A minibinder against a Bacillota glycosyl transferase

The binder covered a mostly helical patch of a glycosyl transferase from Bacillota, where aromatic and aliphatic side chains lay among glutamates and arginines. Nothing here was measured: the structures are predictions, and each effect on binding is a computed judgement of the modelled interface.

Target sequence: MLNKNINIKVILLQLKMFYRTQRDLATAINKTVDAYWNDEIEEKQLVKTIRALHKNNPNKLLKEEKFTTVIQQHCGKRRLEVVKRILDINW

Starting binder, 66 residues: NNENEGLTLEEKLEKIGKELIAFGISQTEKVIANGEPLSPEAIKRIIFRVEIKAFKLLAEVEKEEQ

A model of the two together, with the target as the first chain:
């Protein structure tokens, strides 16, 4: 329990809110989804972080209501299904 | 450490289905064990967790098939 809380703090301290490129944003998304899949963060933190990454990086995740090509290539289909579920995106 | 070695794609997908069913049952058992009602909200949380687990397991199989 204590070690889980320490890992959550380290993960949060390593994540920026703003990223210069779509590729760097994609890497942050991957770290977040992978952390949840590996039981390193809880679902509330997963949802909060994915929403913050989208909010603070306008026009990098979505273009014309679609994931950008760089995001699709770097995150992959299954991580983006997690993102889509969290952001409640209906295609 | 090579549990999926030699399995067909169909066999891997069948294994995933069984794992998801077991996971859903386990999540339901945890709610009951905690004395929580199986409210619509609890069921929605269980469904969310099963969905996200399915995406993980499918990603793992797809990585192996490359």
């Amino acid at each position: 329990m204590l070690n889980k809380n320490i890992n959550i703090k380290v993960i949060l301290l390593q994540l920026k809110m703003f990223y210069r490129t779509q590729r760097d944003l994609a890497t942050a998304i991957n770290k977040t989804v992978d952390a949840y899949w590996n039981d390193e963060i809880e679902e509330k933190q997963l949802v909060k972080t994915i929403r913050a990454l989208h909010k603070n990086n306008p026009n990098k995740l979505l273009k014309e209501e679609k994931f950008t090509t760089v995001i699709q290539q770097h995150c992959g289909k299954r991580r983006l299904e997690v993102v889509k579920r969290i952001l409640d995106i209906n295609w | 450490n090579n549990e999926n070695e030699g399995l067909t794609l169909e066999e891997k997908l069948e294994k995933i289905g069984k794992e998801l069913i077991a996971f859903g049952i386990s999540q339901t058992e945890k709610v009951i064990a905690n004395g929580e009602p199986l409210s619509p909200e609890a069921i929605k949380r269980i469904i969310f967790r099963v969905e996200i687990k399915a995406f993980k397991l499918l990603a793992e199989v797809e990585k192996e098939e490359q």

The binder engaged through its second helix. Its Phe48, Ile52 and Phe55 lay against a surface that included target Tyr36, Trp37, Val82 and Ile86, while its Arg49, Glu51 and Glu62 paired with opposite charges. All mutations were in the binder, each set applied to the running best.

1. Arg49 to Phe, Glu51 to Leu, Phe55 to Met and Glu62 to Trp came together. Arg49, Glu51 and Glu62 had formed salt bridges with target Glu43, Arg85 and Arg78 respectively, and Phe55 had rested on target Glu81 and Val82. The short version of the prediction was likely worse binding. The binder shifted, with Phe49 and Met55 touching the target but Leu51 and Trp62 finding no lasting partner. Binder Lys53 now paired with target Glu43, apparently too little to replace the lost bridges.

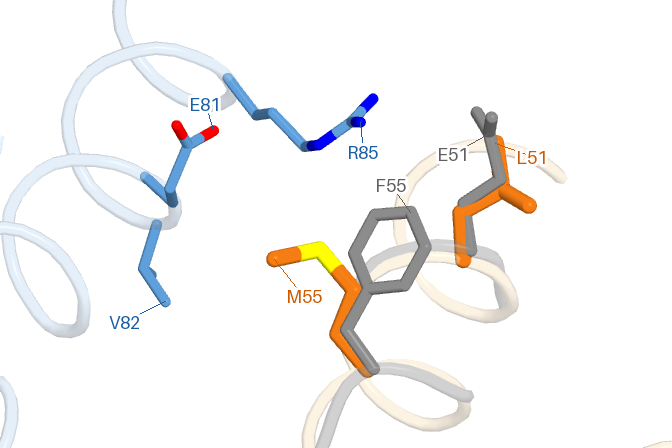
Phe55 to Met and Glu51 to Leu near target Glu81, Val82 and Arg85, with the old binder laid onto the new pose, old side chains gray, new ones orange and target residues blue. These views use one predicted model apiece and draw its polar contacts as dashes; a bond that most other predictions lack is treated as absent in the text.

2. Ile52 to Trp was paired with Leu58 to Gln. Ile52 had nestled against target Tyr36, Trp37 and Val82, and Leu58 against target Arg78. Introducing them brought a steep decline in predicted binding. The binder could not be placed reliably. An indole may be too large for the isoleucine's site, although the polar glutamine could also have contributed.

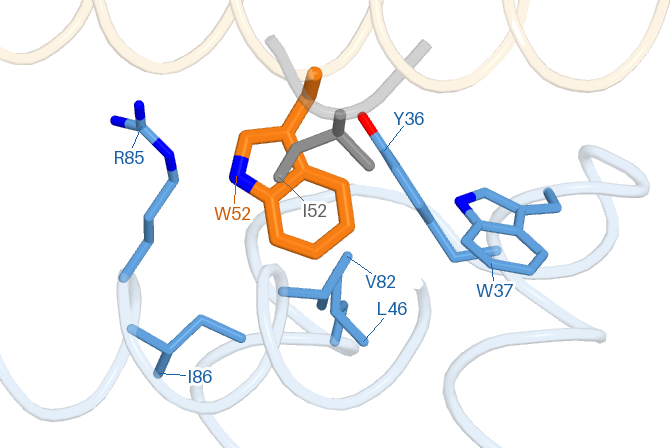
Ile52 to Trp among target Tyr36, Trp37, Val82 and Arg85.

3. Arg49 to Gln and Glu62 to Ile neutralized the partners of target Glu43 and Arg78. After these mutations, computed affinity fell far below that of the running best. No dependable bound arrangement emerged, plausibly because neither replacement could form a salt bridge.

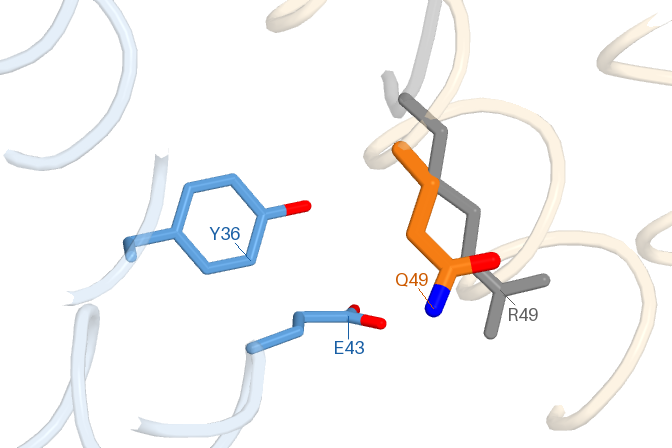
Arg49 to Gln beside target Tyr36 and Glu43.

4. Ile52 to Met and Lys56 to Phe altered two neighbours of target Trp37. Both had leaned on it, and the lysine had donated a hydrogen bond to its backbone. In brief, binding was predicted to be much worse. The binder's position became uncertain. Phenylalanine cannot supply that hydrogen bond, and flexible methionine may fit less snugly than branched isoleucine, but their effects were not separated.

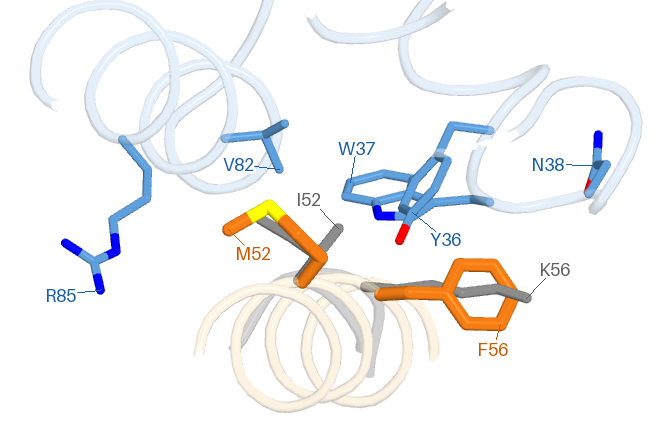
Ile52 to Met and Lys56 to Phe near target Tyr36, Trp37 and Val82.

5. Lys44 to Glu accompanied Glu62 to Asp. Lys44 had made no steady contact, while Glu62 had bridged to target Arg78. The pair yielded an improvement in predicted binding and was carried forward. Asp62 kept the bridge and also lay against the arginine, and Glu44 grazed target Arg85. The shorter acid may have fitted more closely, or the charge reversal may have suited the nearby arginine.

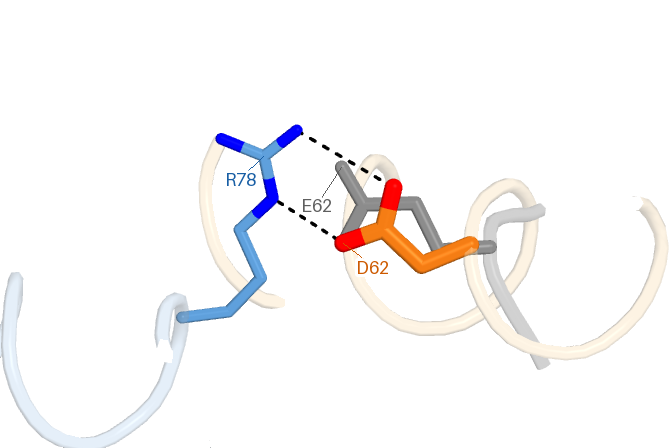
Glu62 to Asp beside target Arg78.

6. This mutant combined Glu5 to Ala, Ile47 to Val, Phe55 to Arg and Lys63 to Ala. Only Phe55 had consistently touched the target, at Glu81 and Val82. Afterwards, the binder showed a large loss in modelled affinity. Its contacts could not be assigned. Putting a charge against the target's valine was a plausible cause, though the other mutations might have shared in it.

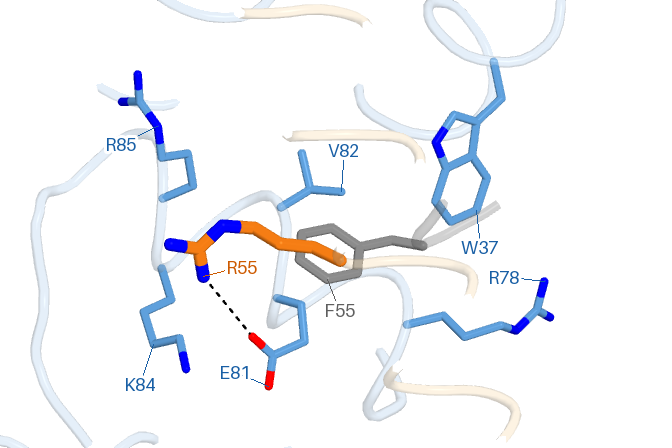
Phe55 to Arg near target Arg78, Glu81, Val82 and Arg85.

7. Lys18 to Arg, in the first helix, and Lys53 to Leu, in the second, replaced residues with no regular partner on the target. The computed verdict was likely far worse binding. No trustworthy placement was found, and the earlier contacts did not explain the loss.

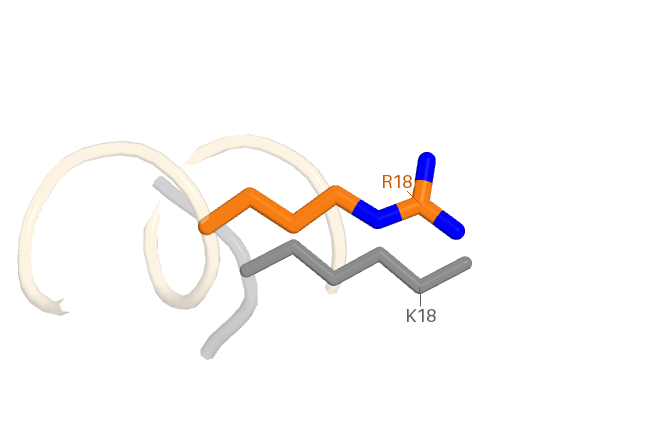
Lys18 to Arg, laid onto the earlier design's pose, with no target residue near enough to draw.

8. Arg49 to His and Lys56 to Tyr replaced the salt bridge partner of target Glu43 and the hydrogen bond donor to target Trp37. Introducing these rings produced a sharp decline in expected binding. The complex was poorly defined. Histidine is shorter than arginine and mostly uncharged, and tyrosine is stiffer than lysine, so either could have missed its polar partner.

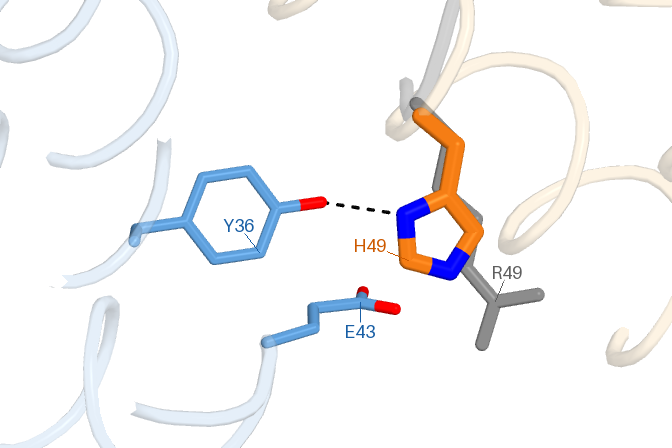
Arg49 to His beside target Tyr36 and Glu43.

9. Glu29 to Lys reversed a first-helix charge outside the interface, and Asp62 to Glu lengthened the acid lying against target Arg78. After both, predicted affinity dropped below that of the running best. Glu62 retained the salt bridge without the additional packing, and Lys29 stayed unengaged. This fitted a preference for aspartate, without excluding an effect of the lysine.

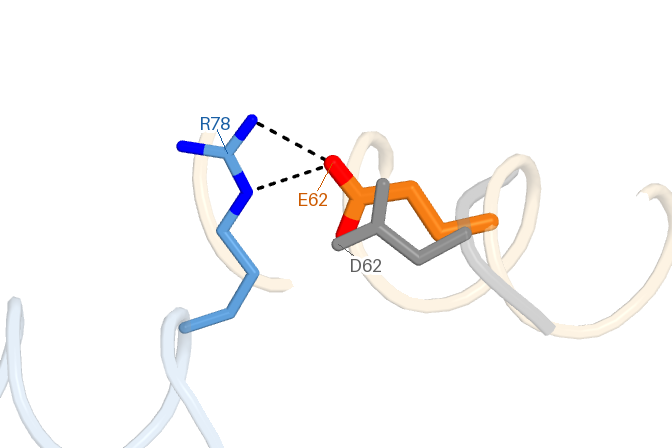
Asp62 to Glu beside target Arg78.

10. Glu51 to Tyr was joined by Leu58 to Ile. Glu51 had lain along target Arg85 and paired with its charge, while Leu58 had touched target Arg78. In short, predicted binding was much weaker. The binder had no well-defined seat. A lost salt bridge, as with leucine at position 51 earlier, was one possible cause, and isoleucine's different branching was another.

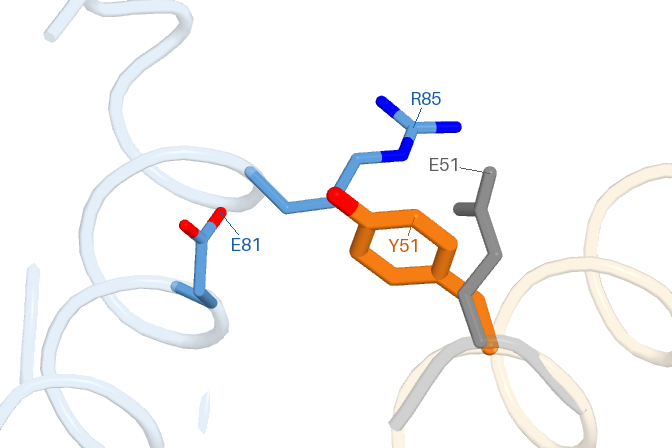
Glu51 to Tyr near target Glu81 and Arg85.

11. Arg45 to Leu came with Lys63 to Ala. Arg45 had only brushed target Glu43, and Lys63 had lacked a stable contact. Introducing them improved computed binding, and this mutant became the running best. Leu45 settled against target Glu43, as did binder Arg49 in addition to its salt bridge. A glutamate's methylene groups offer nonpolar surface, which leucine may have used, though Ala63 could also have helped.

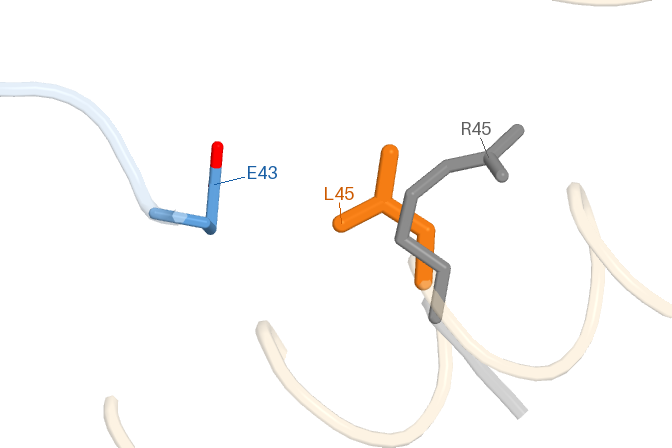
Arg45 to Leu beside target Glu43.

12. Gln27 to Glu changed a first-helix residue with no steady contact, and Asp62 to Glu changed the partner of target Arg78. The resulting binder lost predicted affinity relative to the running best. Glu27 remained unengaged, and Glu62 kept both packing and salt bridge, so the contacts offered no explanation.

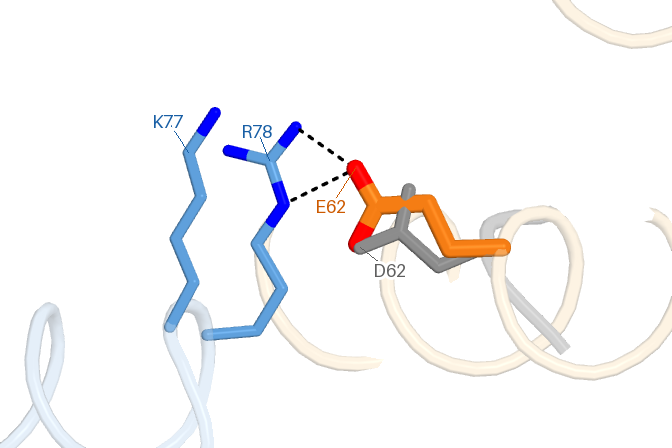
Asp62 to Glu near target Lys77 and Arg78.

13. Glu5 to Ala and Lys15 to Arg, both outside the interface, accompanied Leu45 to Arg and Asp62 to Glu, at positions touching target Glu43 and Arg78 respectively. The predicted upshot was worse binding. Glu62 held its contacts, but Arg45 only skimmed target Glu43, and binder Arg49 no longer packed against it. This undid the packing gained in mutant 11 and may account for part of the loss.

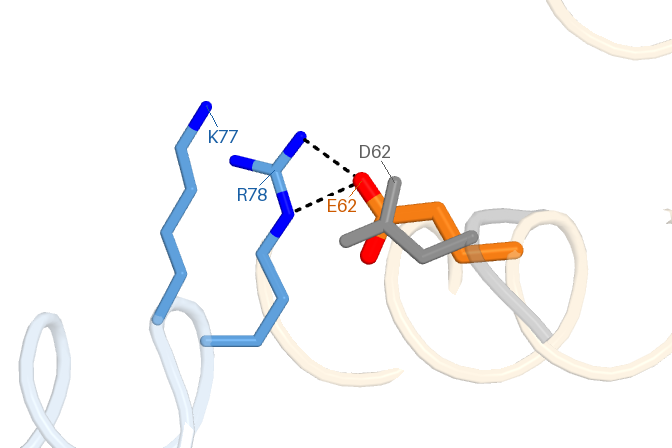
Asp62 to Glu with target Lys77 and Arg78 alongside.

14. Lys15 to Arg, Ile16 to Val and Lys18 to Arg in the first helix were combined with Ala54 to Gly in the second. None of the old residues had steadily touched the target. Together the mutations gave an improvement in modelled binding, and all were kept. The new residues made no lasting contacts either, leaving the gain unexplained. Arg18, also present in mutant 7, was evidently tolerable in this setting.

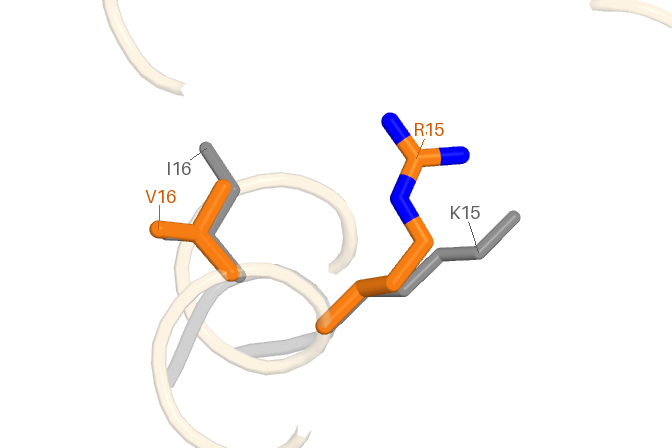
Lys15 to Arg and Ile16 to Val, with no target residue near enough to draw.

15. Ser26 to Ala, off the interface, was paired with Phe55 to Lys, replacing the ring over target Glu81 and Val82. After these mutations, expected affinity lay far below that of the running best. Lys55 still touched both and formed a salt bridge with the glutamate, but came close to positively charged target Arg78. Binder Phe48 and Ile52 also lost contact with target Val47 and Arg85 respectively. Repulsion and looser packing probably outweighed the new bridge.

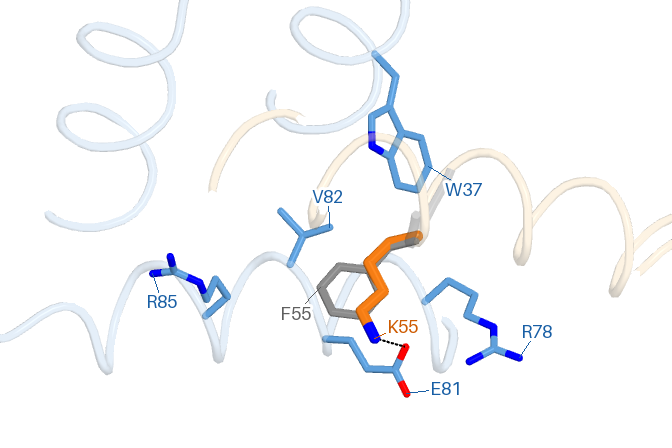
Phe55 to Lys among target Arg78, Glu81 and Val82.

16. Ala59 to Trp and Asp62 to Tyr came next. Ala59 had sat against target Trp37 and Arg78, and Asp62 had paired with that arginine. Put simply, binding was expected to be far poorer. No reliable complex was obtained. Tryptophan may have overfilled a space suited to a methyl group, while tyrosine gave up the complementary charge.

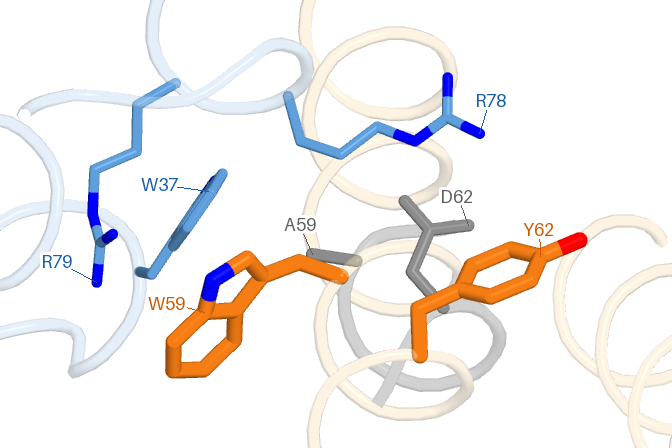
Ala59 to Trp and Asp62 to Tyr near target Trp37, Arg78 and Arg79.

17. Leu45 to His and Phe55 to Pro replaced the leucine on target Glu43 and the ring on target Glu81 and Val82. Introducing them caused a large decline in predicted binding. His45 hydrogen-bonded to target Glu43 and Pro55 touched target Arg78, Glu81 and Val82, but binder Phe48 parted from target Leu46. Proline lacks the amide hydrogen a helix needs and may have distorted it, though histidine's share was unknown.

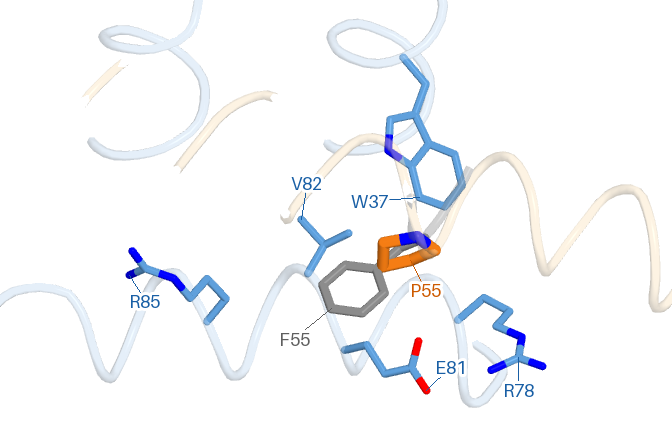
Phe55 to Pro near target Arg78, Glu81 and Val82.

The best design overall was mutant 14, predicted to bind far better than the start. It carried Lys15 to Arg, Ile16 to Val, Lys18 to Arg, Lys44 to Glu, Arg45 to Leu, Ala54 to Gly, Glu62 to Asp and Lys63 to Ala, and its interface was modelled with confidence.

Final binder: NNENEGLTLEEKLERVGRELIAFGISQTEKVIANGEPLSPEAIELIIFRVEIKGFKLLAEVDAEEQ

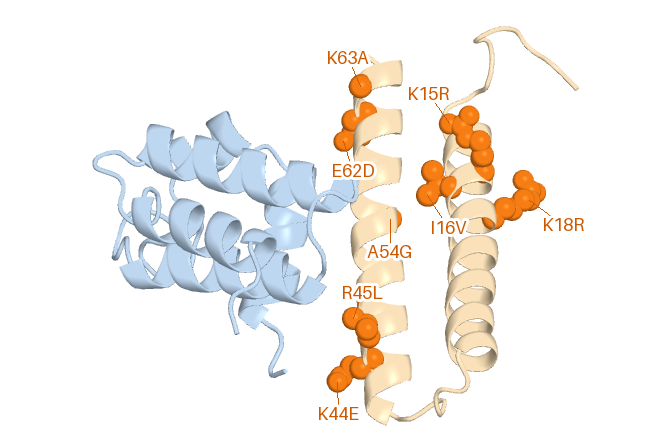
The whole final complex, with the target pale blue, the binder pale orange and side chains that differ from the start as orange spheres.

The predictions favored a helix with a hydrophobic centre. Binder Phe48, never varied, lay against target Leu46, Val47, Ile86 and Ile89; Ile52 met target Tyr36 and Val82; and Phe55 covered target Glu81 and Val82. Leu58 and the small Ala59 continued this face over target Arg78. Around it, the favored designs matched the target's polar groups: Arg49, with nonpolar Leu45 nearby, for target Glu43; Glu51 for target Arg85; Lys56 for the backbone of target Trp37; and an acid at 62, apparently best as aspartate, for target Arg78.

The predictions disfavored mutants that removed those salt bridges, put bulky rings at binder positions 52, 56 or 59, or replaced Phe55 with a positive charge or proline. Because every mutant carried several mutations, each of these preferences remained an inference. The predicted gains all came with the central residues and charge pairs preserved, and with changes confined to the rim of the interface or beyond it.